Editing a minibinder for a restriction endonuclease subunit

The binder covers a long helical surface of restriction endonuclease subunit S from Alistipes sp., where nonpolar side chains lie among charged ones. It is a 64-residue minibinder that meets this surface mainly with its first helix. All structures and outcomes here are model predictions, and none comes from an experiment.

Target sequence: MIKLENIATIQTGVYLKSSPSPDTCYLQVNDFDEEGNIRSTVRPTTTINHKAAHHLLTANDLLLAAKGGKNFCTIAPAQFGPCVASPSFLIIRINNPSCVLPEYLCGFLNLPSTRQLLTAQAQGSAITSLSKADLEEFEIPLPPLERQQACIALTRLHHCEQALYKAIAERRRQITDYKLTKIYKDER

Starting binder: MSFEEYIKQYEELIKLLEELAELFPEIIEALDNNGEISDFMEKKIQKILEKIKDAKIKVIKNLI

Here is the predicted structure of the unmutated complex.
Amino acid sequence: MIKLENIATIQTGVYLKSSPSPDTCYLQVNDFDEEGNIRSTVRPTTTINHKAAHHLLTANDLLLAAKGGKNFCTIAPAQFGPCVASPSFLIIRINNPSCVLPEYLCGFLNLPSTRQLLTAQAQGSAITSLSKADLEEFEIPLPPLERQQACIALTRLHHCEQALYKAIAERRRQITDYKLTKIYKDER
Amino acid sequence: MSFEEYIKQYEELIKLLEELAELFPEIIEALDNNGEISDFMEKKIQKILEKIKDAKIKVIKNLI
């Protein structure tokens, strides 16, 4: 077990005003579903200035929702161009992503047991959010890269399995609807 | 059993689920064109469903 502050720099998100000529996406918790998947509707709404430039998300940054009912971890999106995260997020920037794989850490932080431990460290107040200091002192398992890759592989397989079940169920519903429609028309 | 062996069994389950998913366009087309699926297609679906059942049992047993 190792403290997060030993392997990552943790920052709070930033407040930015909307801009009439936006070039930067401002990520809020509501831009993500309950599983941390970003919605396709995300678009630029703000402009970043030199004072806030260090808040720009980089590849492999993790976003941890620290407030509200959505408690998820996700990797910073790459498909939308420049992004910054709102103060509802804590940003985890891994010092050496070749030694601590971002997807491994994201998967660990998304475990229900891990979320319960993070909640216990954040105190039990109904409006108390997880602080930067709480996250910095939080301990994580850091196995060899081979084991980290194995955890990533299992997580991806489970996600793929769930997506396939959903797709198959929708197709089966379509077939059932077709058969019922034919029965209602033909009576046979 | 090893973690690597578990991953391999899980990958086999995923492959079978993908095969089943890929049959649905053919099934829907057959229903649209003929109102039913062929005996050949029914046997193919049955075979894949049995393989999925067996693969799921292997994955579940290795979790326990």

Each mutant is built from and compared with the reference, the best design so far, initially the starting binder. Residues numbered up to 64 are the binder's, and all higher numbers are the target's.

Does L31F/E42Y/K53A cost us anything in binding? Yes, predicted binding falls. Leu31 rests against the target's Ile175 and Tyr178, with a backbone hydrogen bond to the latter. Phe31 keeps Ile175 but trades Tyr178 for Lys179. That trade may hurt, though the other edits could matter even without steady target contacts.

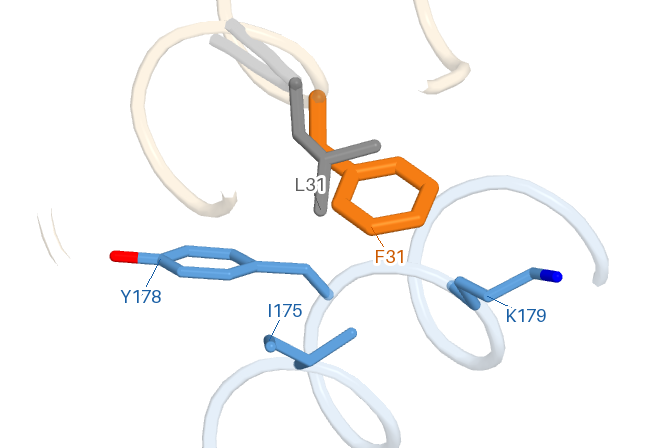
L31F beside Ile175, Tyr178 and Lys179, with the old side chain gray, the new one orange and target residues blue. The close-ups each come from a single predicted structure, whose polar contacts are dashed; the text follows the consensus of the predictions, so the two can differ.

Does F24V/L31Y leave binding unchanged? No, modelled binding goes down. Phe24 spans the target's Ile168, Arg171, Arg172 and Ile175, a patch that valine may be too short to cover. The mutant cannot be placed reliably on the target, so its contacts are unknown.

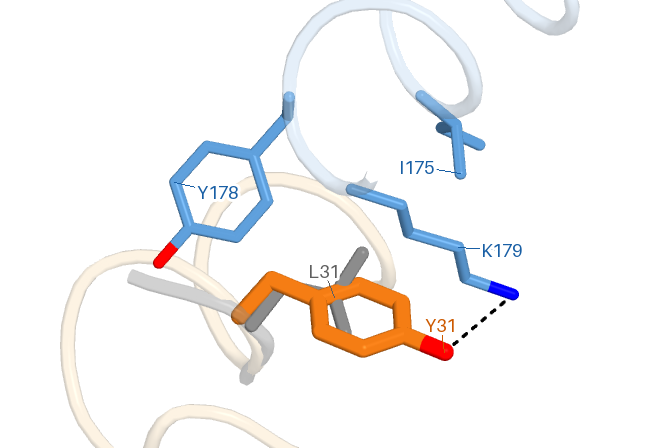
L31Y with target residues Ile175, Tyr178 and Lys179.

Is binding preserved, improved or reduced following A21V/L31F? Improved, in the prediction, and this mutant becomes the reference. Ala21 only grazes Leu164 and Ile168, whereas the larger Val21 sits against Ile168. Phe31 reaches Lys179, this time keeping Tyr178 and its backbone hydrogen bond. Added nonpolar contact probably helps, but neither edit is tested alone.

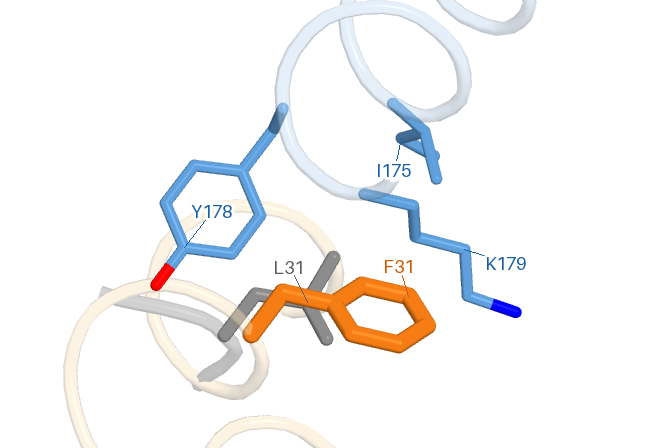
L31F with target residues Ile175, Tyr178 and Lys179.

May I ask whether F3L/E18S/F24L/I27L is bad news for binding? Yes, binding is predicted to weaken. Leu3 retains Ala150 and Leu154, and Leu27 meets Ile175 more fully. However, Ser18 hardly reaches Leu164, and Leu24 gives up Arg172 and Ile175. These smaller side chains may leave too much of the target uncovered.

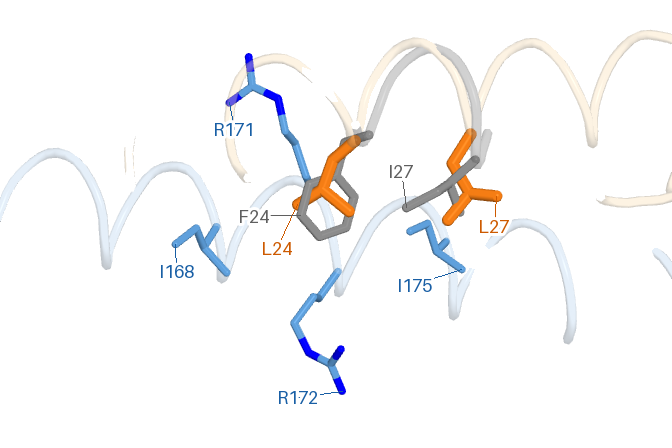
F24L/I27L with target residues Ile168, Arg171, Arg172 and Ile175.

Does Y10R/L17I/F24Y represent an improvement? No, it is a large predicted regression. Tyr10 lies across Leu154 and Leu157 while hydrogen bonding to Glu161; Arg10 offers only a salt bridge to Glu161. Ile17 keeps its predecessor's partners and Tyr24 adds a hydrogen bond to Arg172, but the binder's Ile14 leaves Cys160 and Leu164 for Leu157. The new polar contacts apparently cannot repay the lost packing.

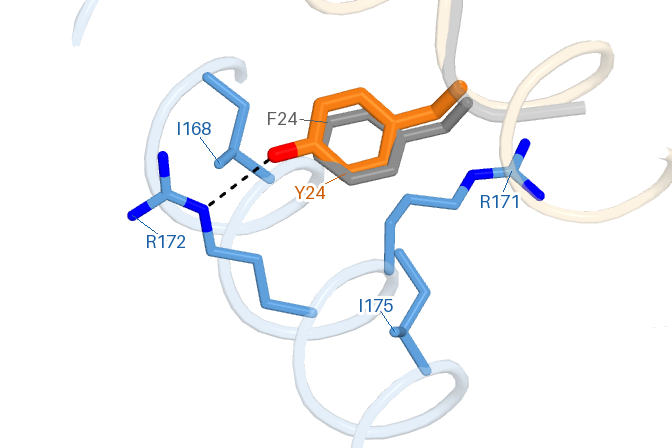
F24Y with target residues Ile168, Arg171, Arg172 and Ile175.

How would E36G/E42Y change engagement with the target? It weakens computed engagement. Neither position holds a steady target contact before or after, and the binder's Lys56 even gains a hydrogen bond to Tyr165, so contacts do not explain the result. Glycine might loosen the binder's loop.

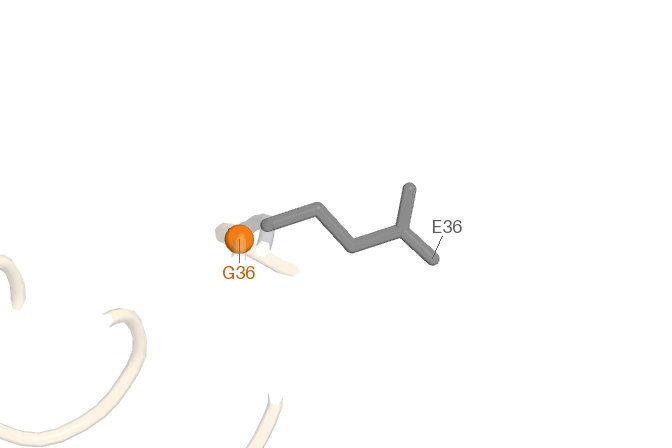
E36G, with no target residue near enough to draw.

Does L13H/F31R cost us anything? Yes, a great deal of predicted binding is lost. His13 hydrogen bonds to Glu161, which Leu13 merely brushes. Arg31 keeps Ile175 and Tyr178, but puts a positive charge near Lys179, where phenylalanine supplies neutral packing. Repulsion is a plausible cause, though replacing a leucine with polar histidine may contribute.

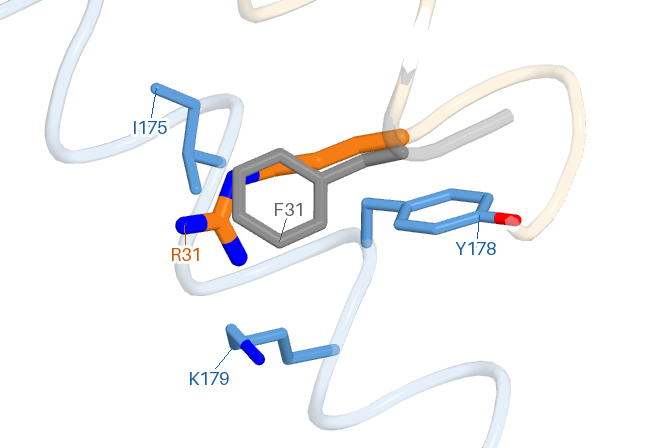
F31R with target residues Ile175, Tyr178 and Lys179.

Does E11R/I14T/F31E leave binding unchanged? No, predicted binding drops. Arg11 still leans on Leu157, while the smaller, more polar Thr14 exchanges Leu164 for Leu157. Glu31 forms a salt bridge with Lys179 but loses Ile175. Matching that charge seems insufficient to offset the other changes.

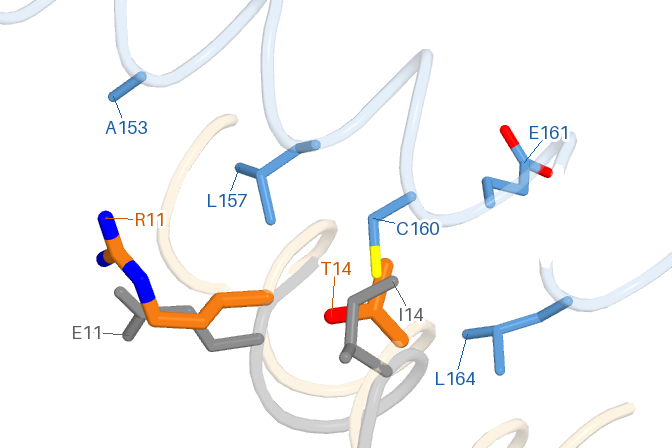
E11R/I14T with target residues Leu157, Cys160, Glu161 and Leu164.

Is binding preserved, improved or reduced following E11Q/F24M/P25D? Improved, as modelled, and all three edits enter the reference. Gln11 stays on Leu157, and flexible Met24 keeps Ile168, Arg171 and Arg172 while releasing Ile175. Pro25 has no lasting target contact, but Asp25 forms a salt bridge with Arg171. The binder's Val21 and Ile28 also settle against Arg171, although Phe31 loses Lys179. A better fit around that arginine may explain the gain.

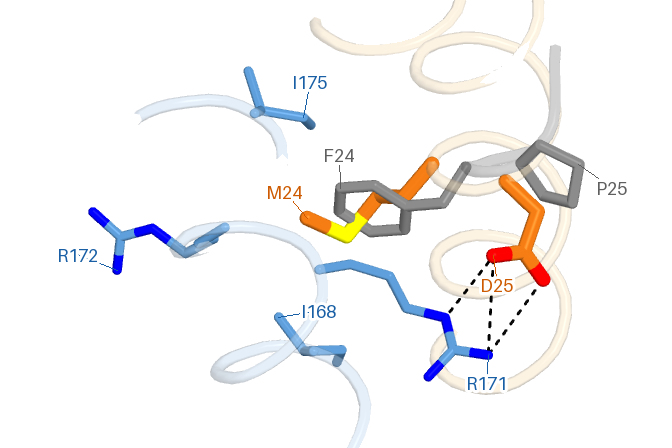
F24M/P25D with target residues Ile168, Arg171, Arg172 and Ile175.

May I ask whether Y10K/D32I is bad news? Neither good nor bad: predicted binding is about the same, and the reference stays. Lys10 gives up Leu154 and tyrosine's hydrogen bonds to His158 and Glu161, but keeps Leu157 and forms a salt bridge with Glu161, perhaps a fair exchange. Ile32 loses the faint contact Asp32 makes with Tyr178.

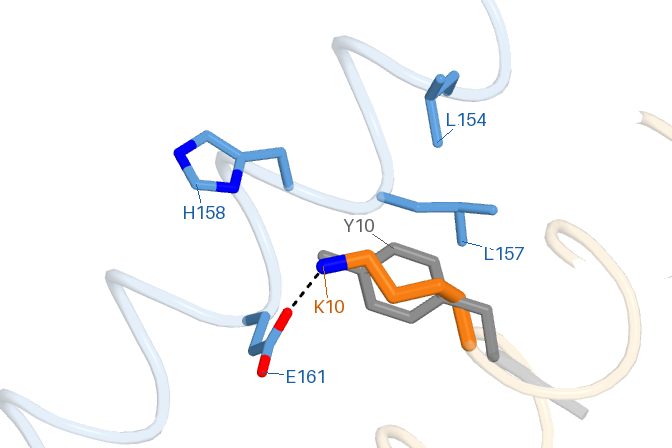
Y10K with target residues Leu154, Leu157, His158 and Glu161.

Does Y6N/L17V/E18H/M24I represent an improvement? No, predicted binding is far worse. The binder shifts: position 6 moves from Leu154 to Arg171 and Ile175, and position 24 from the Ile168 patch to Leu157 and Glu161. Val17 adds Ile168, while His18 loses Leu164. Together, the edits seem to undermine the original fit.

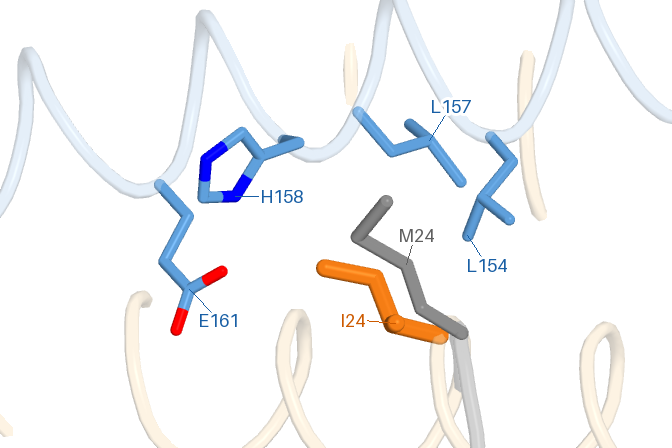
M24I with target residues Leu154, Leu157, His158 and Glu161, the old binder overlaid on the new pose.

How would F3R/E18D/L20I/M24H change engagement? It weakens modelled engagement. The binder sits differently, with Arg3 off Ala150 and Leu154, and Asp18 off Leu164. Positions 20 and 24 both leave Ile168: Ile20 meets Cys160, and His24 skims Ala163. Polar replacements for nonpolar contact residues may favor this rearrangement.

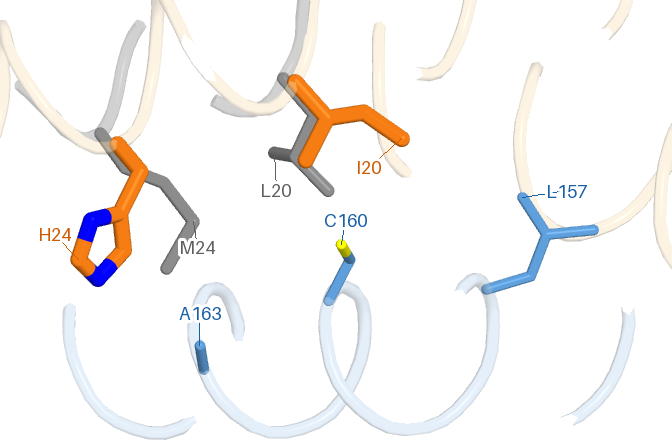
L20I/M24H with target residues Leu157, Cys160 and Ala163, the old binder overlaid on the new pose.

Does I14L/D25F/F31Y cost us anything? Yes, computed binding falls. Leu14 keeps isoleucine's partners and adds Leu157, but uncharged Phe25 scarcely meets Arg171, and Tyr31 holds Tyr178 without Ile175. The missing salt bridge at position 25 is a likely contributor.

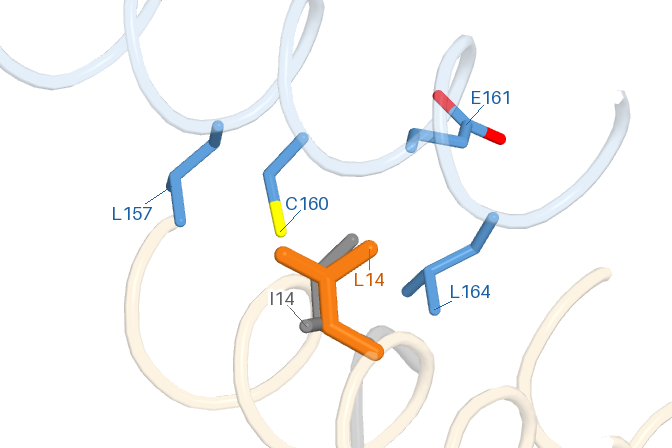
I14L with target residues Leu157, Cys160, Glu161 and Leu164.

Does F3I/Y6L/E29D/K56Q leave binding unchanged? No, predicted binding goes up, making this mutant the reference. Ile3 keeps Ala150 but releases Leu154, which Leu6 still covers, and position 29 remains without steady contact. Gln56 hydrogen bonds to Tyr165, where lysine simply packs. The binder's Ile7 gains Ala150 and Ala153, suggesting that smaller neighbors let it approach these alanines, though no single edit can take the credit.

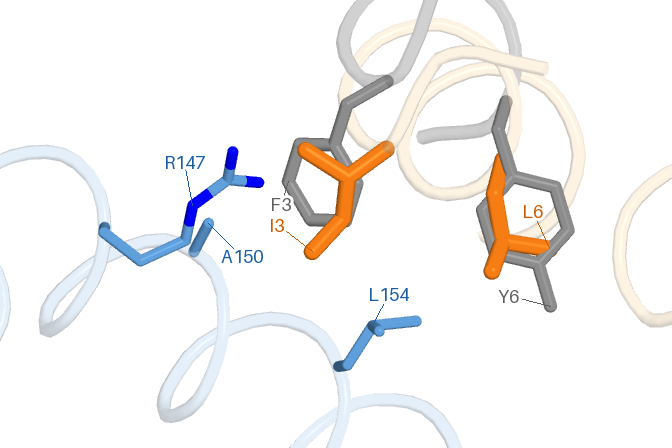
F3I/Y6L with target residues Arg147, Ala150 and Leu154.

Is binding preserved, improved or reduced following L6F/M24W/G35F? Roughly preserved, in the prediction, so the reference stays. Phe6 keeps Leu154, and bulky Trp24 trades Ile168 for Ile175. Phe35 loses glycine's backbone hydrogen bond to Tyr178, and Tyr10 loses His158. The larger rings may compensate, but the contacts do not establish that.

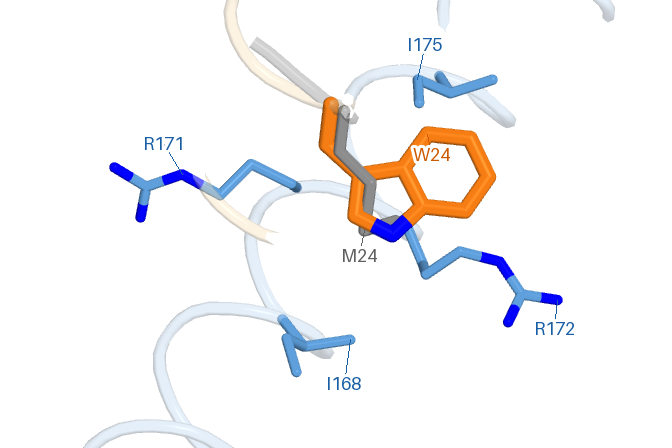
M24W with target residues Ile168, Arg171, Arg172 and Ile175.

The best design overall carries F3I/Y6L/E11Q/A21V/F24M/P25D/E29D/L31F/K56Q. It is predicted to bind far better than the start, with a confidently modelled interface.

Final binder: MSIEELIKQYQELIKLLEELVELMDEIIDAFDNNGEISDFMEKKIQKILEKIKDAQIKVIKNLI

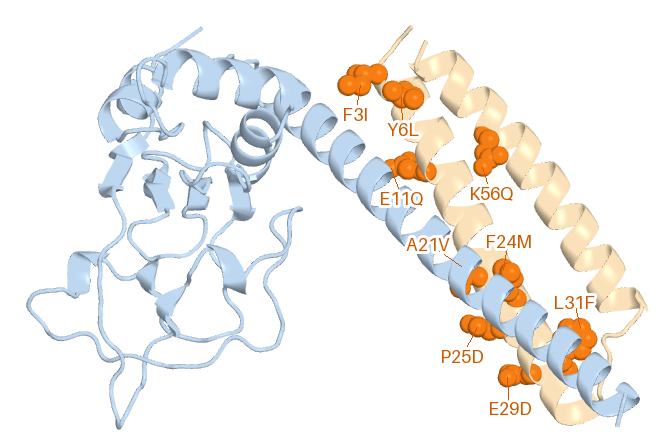
The final complex, with the target pale blue, the binder pale orange and side chains that differ from the start as orange spheres.

The predictions favor a continuous nonpolar stripe along the binder's first helix. Ile3, Leu6 and Ile7 cover the target from Ala150 to Leu157, Ile14 and Leu17 meet Leu164, and Leu20, Val21 and Met24 surround Ile168. Ile27 and Ile28 rest on Ile175, and Phe31 on Tyr178. The favored polar partners are Tyr10 for His158 and Glu161, Asp25 for Arg171, and Gln56 for Tyr165. Lysine at 10 and tryptophan at 24 appear tolerated.

Because edits come in groups, the cautions are inferences. The predictions disfavor designs that lose nonpolar packing at 3, 10 or 14, shorten the reach of Glu18, remove the acid at 25, put either charge at 31, or place valine, isoleucine, leucine or histidine at 24. New charge pairs look most useful when the packing around them survives.